Mutational analysis of a minibinder designed against TsaE

TsaE is a bacterial protein involved in the biosynthesis of threonylcarbamoyladenosine, a modified tRNA nucleoside. The site considered here includes strand residues E68, P74 and F76, the stretch from L92 to P101, and an area where I24–G26 lie near D127 and N149–R153.

Target sequence: MIQITTRSADETLELGEKIGARLIAGDLILLFGDLGAGKTCLTQGICQGVGLEKEAYIRSPTFTLINEYHAKIPIFHVDLYRLEEEAEIINLGLEEIIYSPAVTIIEWSEKLKSEKNSNEFKYGIQDRLEIHISSKNETLREFTLLPVNLSPREPSLFPLL

Starting binder sequence: MSLEEQIEEIEEALARIDRLMEYSKKYAEEQKQKMATDPDAERQYQKLMRGYPLFARRYKELEELLEEVRRAKAAQ

Structure prediction before any mutation:
Amino acid sequence: MIQITTRSADETLELGEKIGARLIAGDLILLFGDLGAGKTCLTQGICQGVGLEKEAYIRSPTFTLINEYHAKIPIFHVDLYRLEEEAEIINLGLEEIIYSPAVTIIEWSEKLKSEKNSNEFKYGIQDRLEIHISSKNETLREFTLLPVNLSPREPSLFPLL
Amino acid sequence: MSLEEQIEEIEEALARIDRLMEYSKKYAEEQKQKMATDPDAERQYQKLMRGYPLFARRYKELEELLEEVRRAKAAQ
């Protein structure tokens, strides 16, 4: 578990790029945090680090729930903010995306927690990077990075951490 | 959501699974060739193997749902 603080959107973007550069096909990134905490900015950085062109525009898929981007690796950006029922997840095909060789980034991953056990996730999610984002003020953001079941890669994901 | 809109969403989901399955097969072969020397490749290969039954089951479920919704639309 590693904590990192950023002081601007540019620093958050740079953090995302460092994270994305270490990701490989099939990696699942779960984002947690309140509205406006910087999830979409971080996601843009992550996508750039994976290899998406910097001119490509990342938008939150709040209404569409899933946006697909095509770098050298397929990238799925998922936003569960408006998710009201579990049946909507099933109809979207989210489970298939999670187990695919894409890099998948899910905003509002709180909605994937098991109702019976908040320490577990739906759909058998085990291998993941959790990023918990806290807004301390208008410019400061604190990121808690928690790799889960990613050995032997865990040291190599965050060599500066 | 109209029945026509439901059909379009299901067709999009099926097409997405087809693309992912095609990419997954290619990616799995690439990882298999590297497994002896790359622990990350072995881990990725094992994750893909765990996912294939899920892809197949979900694809079949969506096909059955699509047929059901198409029948409902035809009965209008």

The binder has 76 residues and two helices. On the first, R16 and L20 rest against target F76, while Y23 and Y27 meet target P101. On the second, L54, F55 and R58 lie along target E95–S100, and R43 forms a salt bridge with target D127. All structures and binding effects described here are computed, not measured. Each mutant is compared with the parent sequence, meaning the best design up to that point, and mutations always refer to the binder.

The R16K/R19H/Y23F mutant is a poorer predicted binder than the starting design. Originally, R16 hydrogen bonds to the backbone of target L92, R19 pairs with target E68, and Y23 lies against target P74 and P101. Lysine offers fewer hydrogen bond donors than arginine, and histidine is shorter and mostly uncharged, so polar interactions may suffer. The mutant cannot be placed reliably on the target, however, and the cause remains open.

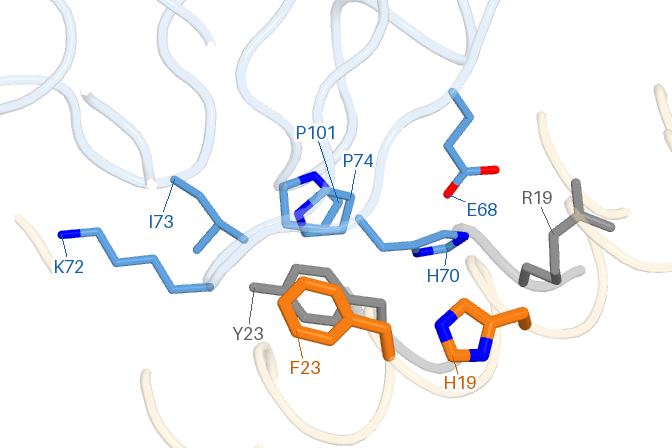
Y23F and R19H near target E68, H70, P74 and P101, with old side chains in gray, new ones in orange and target residues in blue. Throughout, dashed lines are the polar contacts of just the one model drawn; only those that persist from model to model count as bonds in the text.

With I17R/S24L, the modelled interface deteriorates, and again no dependable binding mode emerges. Binder I17 has no consistent target contact beforehand, while S24 sits against target P101. A larger side chain at 24 might crowd the proline, though the new charge at 17 could equally be responsible. The starting design remains the parent sequence.

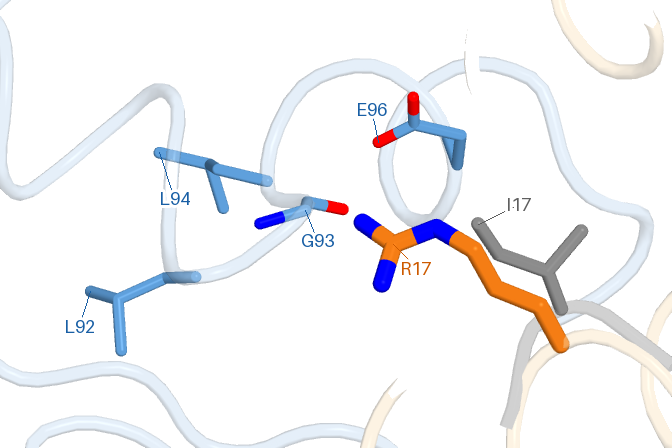
I17R overlaid on the earlier design's pose, beside target L92, G93, L94 and E96.

Y23W/R43K is favored by the calculation and becomes the parent sequence. Tryptophan keeps the tyrosine's contacts with target P74 and P101, and its broader ring plausibly covers these nonpolar residues better. K43 retains a hydrogen bond to the backbone of target N149 and touches L150, although in this model it lacks the arginine's links to D127 and S151. The two contributions cannot be separated.

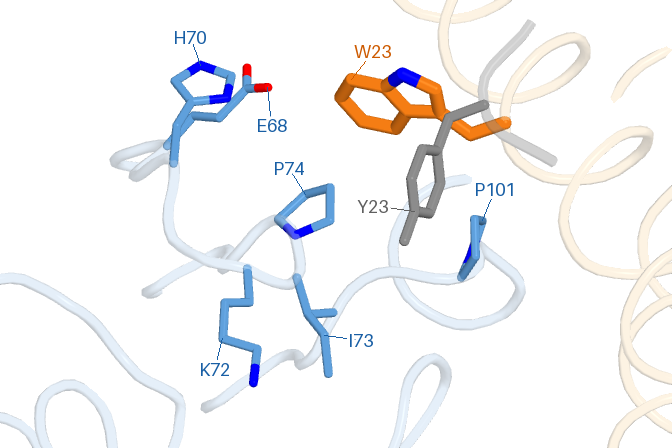
Y23W with target H70, P74 and P101.

Adding D40W/F55Y improves the modelled interface, and both mutations are carried forward. Whereas D40 touches only target R153, W40 extends over I24, L150, P152 and R153, suggesting that a large aromatic group suits this mostly nonpolar patch. Y55 stays against target E96 but no longer meets S100. Elsewhere, binder Y27 gains a hydrogen bond to the backbone of target A25, and binder R58 trades its salt bridge with target E96 for a backbone hydrogen bond at N91.

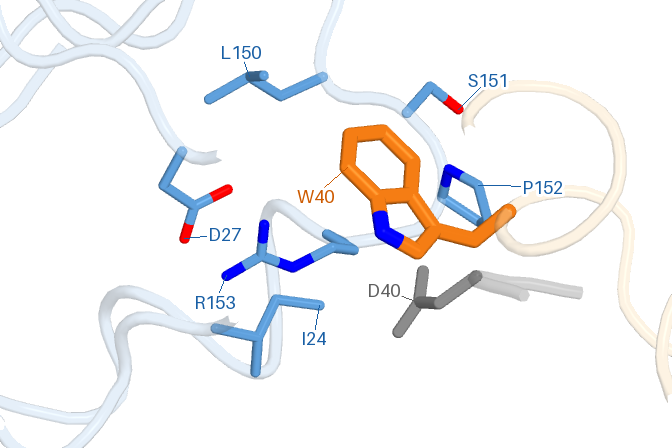
D40W with target I24, L150, P152 and R153.

R16V/Q44S/R50F is expected to be a weaker binder and is not retained. V16 lies against target E68, F76 and L92, but its side chain cannot replace the arginine's hydrogen bond to the L92 backbone. S44 loses the glutamine's marginal contact with target A25 and G26, and F50 meets target Y99 as R50 does. The Y27 hydrogen bond also disappears, so lost polar anchoring may outweigh the added packing.

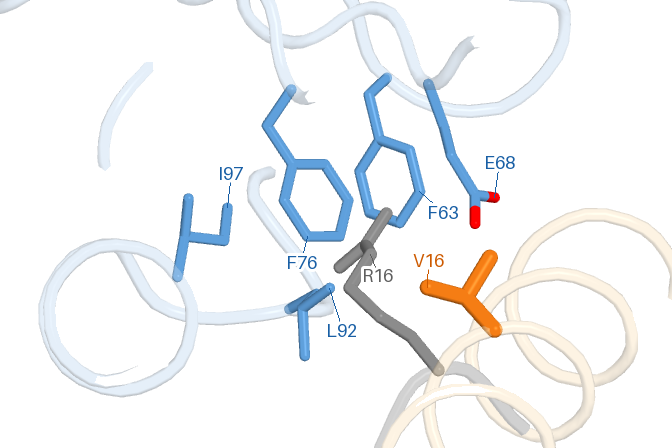
R16V with target E68, F76, L92 and I97.

The calculation strongly disfavors L20P/L48F. Binder L20 touches target F76 and E96, whereas P20 reaches only F76. Proline lacks a backbone amide hydrogen and probably distorts the first helix, which would fit the loss of binder R16's contacts with target F76 and L92. F48 expands the leucine's contact with target P101 to include G26, Y99 and S100, but this does not rescue the mutant.

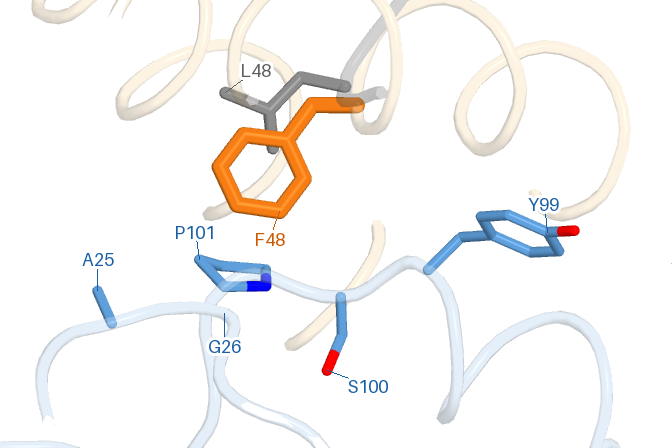
L48F with target G26, Y99, S100 and P101.

W23Q/K47L is a much poorer predicted binder, with no reliable placement on the target. In the parent sequence, W23 spans target H70, P74, F76 and P101, and K47 hydrogen bonds to the backbone of target G26 and I98 while lying against Y99. Glutamine lacks the broad ring and leucine lacks the amino group, so the pair likely removes an anchor from each helix.

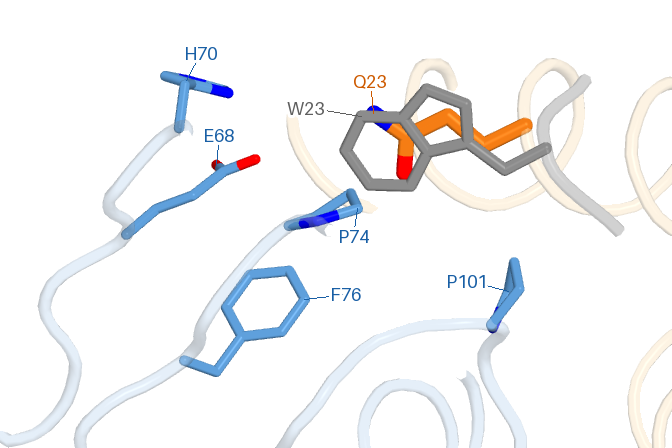
W23Q with target H70, P74, F76 and P101.

For E12K/L20F, the modelled interface deteriorates. Neither residue at binder position 12 makes a lasting contact, while F20 stays on target F76 and exchanges E96 for S100. The contacts offer no clear explanation, although phenylalanine may be too bulky here. The parent sequence is unchanged.

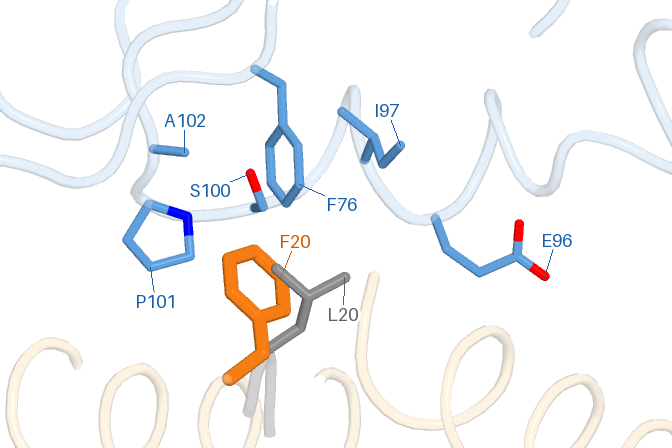
L20F with target F76, E96, I97 and S100.

S24M/R50L/R58Y is expected to be a far weaker binder, and its position on the target is uncertain. In the parent sequence, S24 grazes target S100 and P101, R50 rests on Y99, and R58 lies against E96 while hydrogen bonding to the I90 and N91 backbone. The mutant removes positive charge near the target's acidic E95 and E96 and again enlarges position 24. Either could contribute.

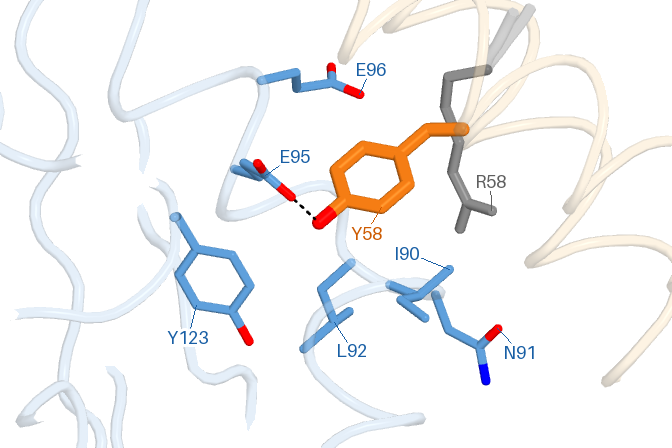
R58Y with target I90, N91, E95 and E96.

E9I/L20V gives a better predicted binder and becomes the parent sequence. Binder E9 has no persistent partner, but I9 packs against target F63, and nearby binder Q6 now reaches target I89. The first helix thus appears to engage more nonpolar surface. V20 touches target F76 and S100, as F20 does in the disfavored mutant, so any benefit at that position may lie in its smaller size. Binder Y55 also gains a hydrogen bond to the backbone of target Y99, while R58 loses those to I90 and N91.

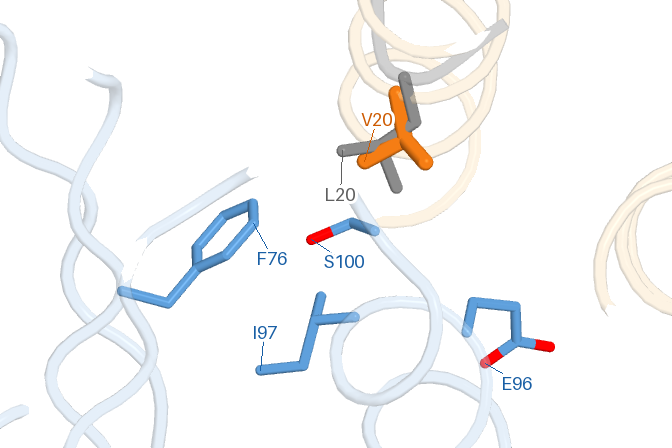
L20V with target F76, E96, I97 and S100.

On introducing K43I/Q44R, the modelled interface deteriorates sharply. In the current parent sequence, K43 forms a salt bridge with target D127 and a hydrogen bond to the N149 backbone; I43 can make neither and loses touch with the target. R44 reaches target I24, which the glutamine does not, while binder W40 loses I24 and L150. Both a missing charge and displacement of the tryptophan are plausible causes.

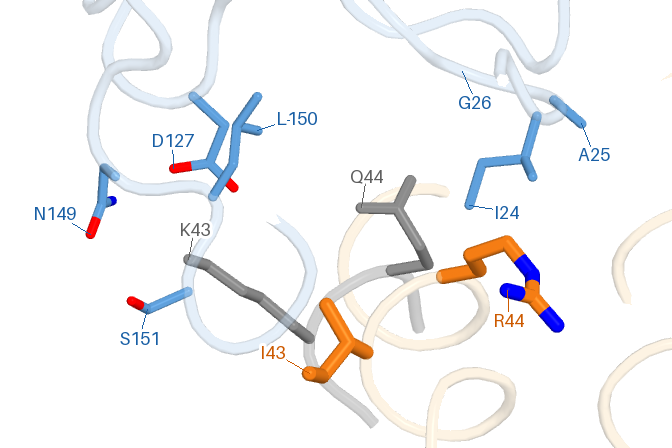
K43I and Q44R with target I24, G26, D127 and N149.

I9T/W40F is disfavored by the calculation. The smaller, more polar T9 gives up the contact with target F63, and binder Q6 leaves target I89. F40 keeps target I24 and R153 but falls short of L150. Both mutations reduce nonpolar coverage, which probably explains the result, and I9 and W40 are kept.

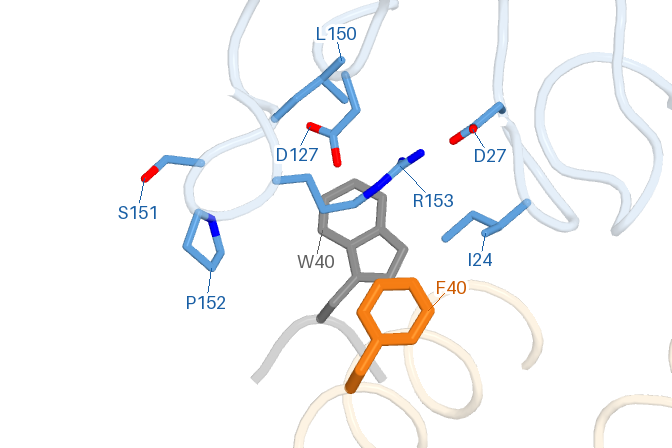
W40F with target I24, L150, P152 and R153.

K26E/L62Y/E68K is expected to be a stronger binder and replaces the parent sequence. Binder positions 26 and 68 have no stable target contact before or after, making Y62 the likeliest contributor. Leucine at 62 touches only target L92. Tyrosine preserves that contact, packs against E96, and hydrogen bonds to both E96 and the G93 backbone, a good match for a spot that mixes nonpolar surface with polar groups. Binder I10 and A13 also come to rest on target L92.

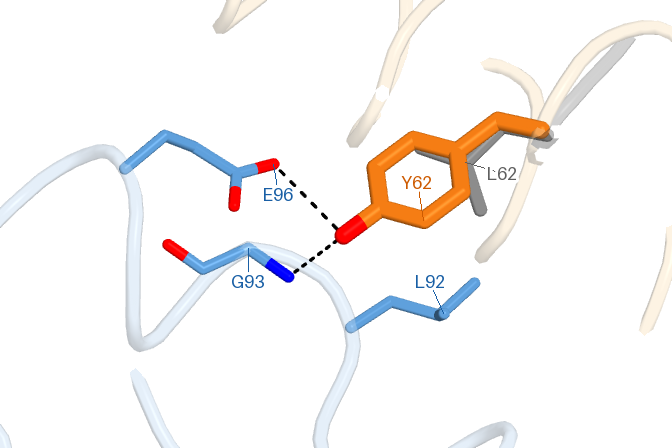
L62Y with target L92, G93 and E96.

The S24E/Y62L mutant is a markedly poorer predicted binder. Restoring leucine removes the tyrosine's hydrogen bonds and packing, and binder I10 and A13 lose target L92, supporting a role for Y62. E24, like the serine, makes only glancing contact near target P101, but its size and charge may add to the penalty.

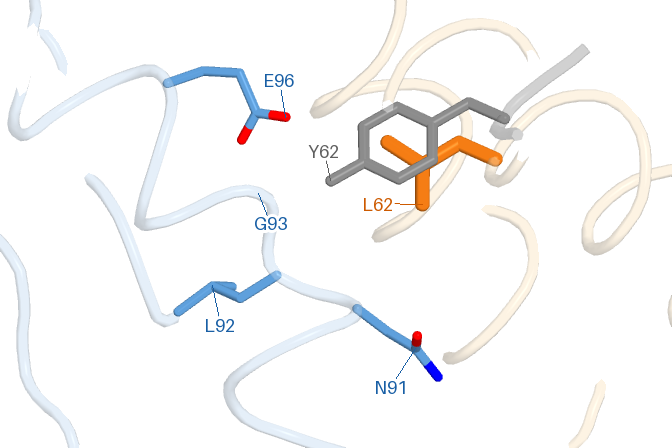
Y62L with target L92, G93 and E96.

S2T/A72K leaves the modelled interface essentially unchanged. Both positions lie near the ends of the binder, and neither engages the target consistently with either side chain. The parent sequence is kept.

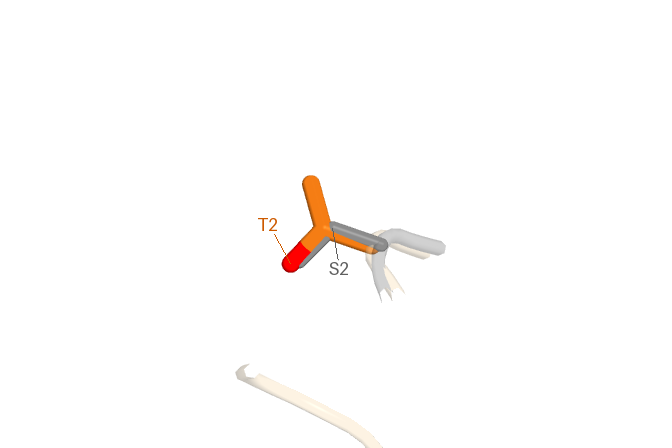
S2T, with no target residue close enough to be drawn.

W40E/Y62L is strongly disfavored by the calculation. E40 touches target I24 and R153 but leaves L150 and P152 uncovered, while L62 retains only target L92 and forms no hydrogen bonds. Binder W23 also loses target P101. A new salt bridge between binder R57 and target E95 does not compensate, consistent with a preference for aromatic residues at 40 and 62.

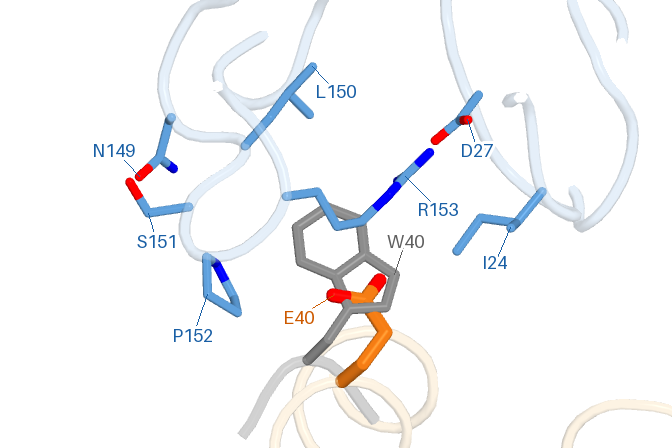
W40E with target I24, L150, P152 and R153.

The M1L/K47L mutant is expected to be a much weaker binder and is set aside. L1 keeps the methionine's contact with target I90 and adds F63. By contrast, L47 loses the hydrogen bond to the backbone of target G26 and only brushes Y99. Since both mutants containing K47L fare very poorly, loss of this lysine is the more probable cause.

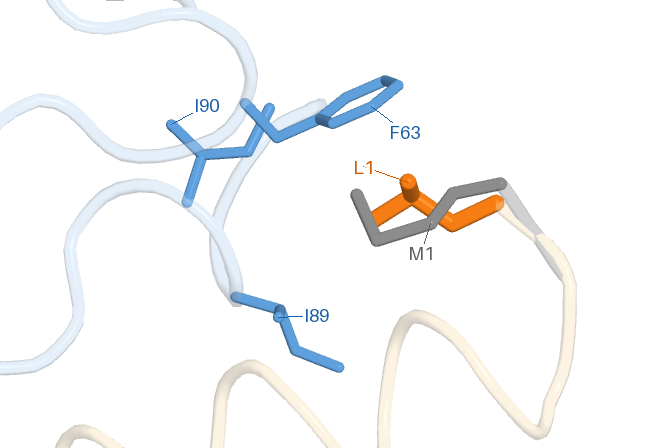
M1L with target F63, I89 and I90.

The best design overall carries E9I/L20V/Y23W/K26E/D40W/R43K/F55Y/L62Y/E68K. It is a far better predicted binder than the starting design, and its interface is modelled with confidence.

Final binder sequence: MSLEEQIEIIEEALARIDRVMEWSKEYAEEQKQKMATDPWAEKQYQKLMRGYPLYARRYKEYEELLEKVRRAKAAQ

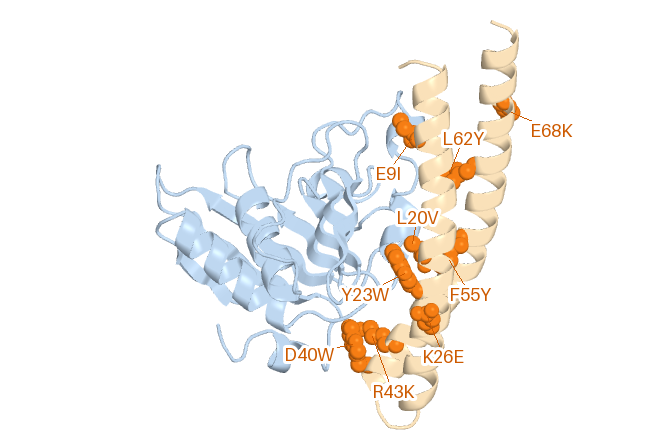
The final complex, with the target in pale blue, the binder in pale orange and side chains that differ from the start as orange spheres.

Taken together, the predictions favor large aromatic side chains at three binder positions: tryptophan at 23 over target H70, P74, F76 and P101; tryptophan at 40 over target I24, L150, P152 and R153; and tyrosine at 62, packing on target L92 and hydrogen bonding to G93 and E96. Compact nonpolar residues suit position 20, against target F76, and position 9, which in the final model lies against target T64 and I89. Basic side chains are preferred at 43, for target D127 and N149, and at 47, for the G26 backbone. The best design also keeps R16 against target F76, R19 paired with target E68, and R58 paired with target E95.

The calculations argue against proline or a bulky ring at 20, larger residues at 24, nonpolar replacements for K43 and K47, and smaller side chains at 23, 40 and 62. Because every mutant combines mutations, these preferences are inferred, and they are best supported where a pattern recurs, as at 40, 47 and 62.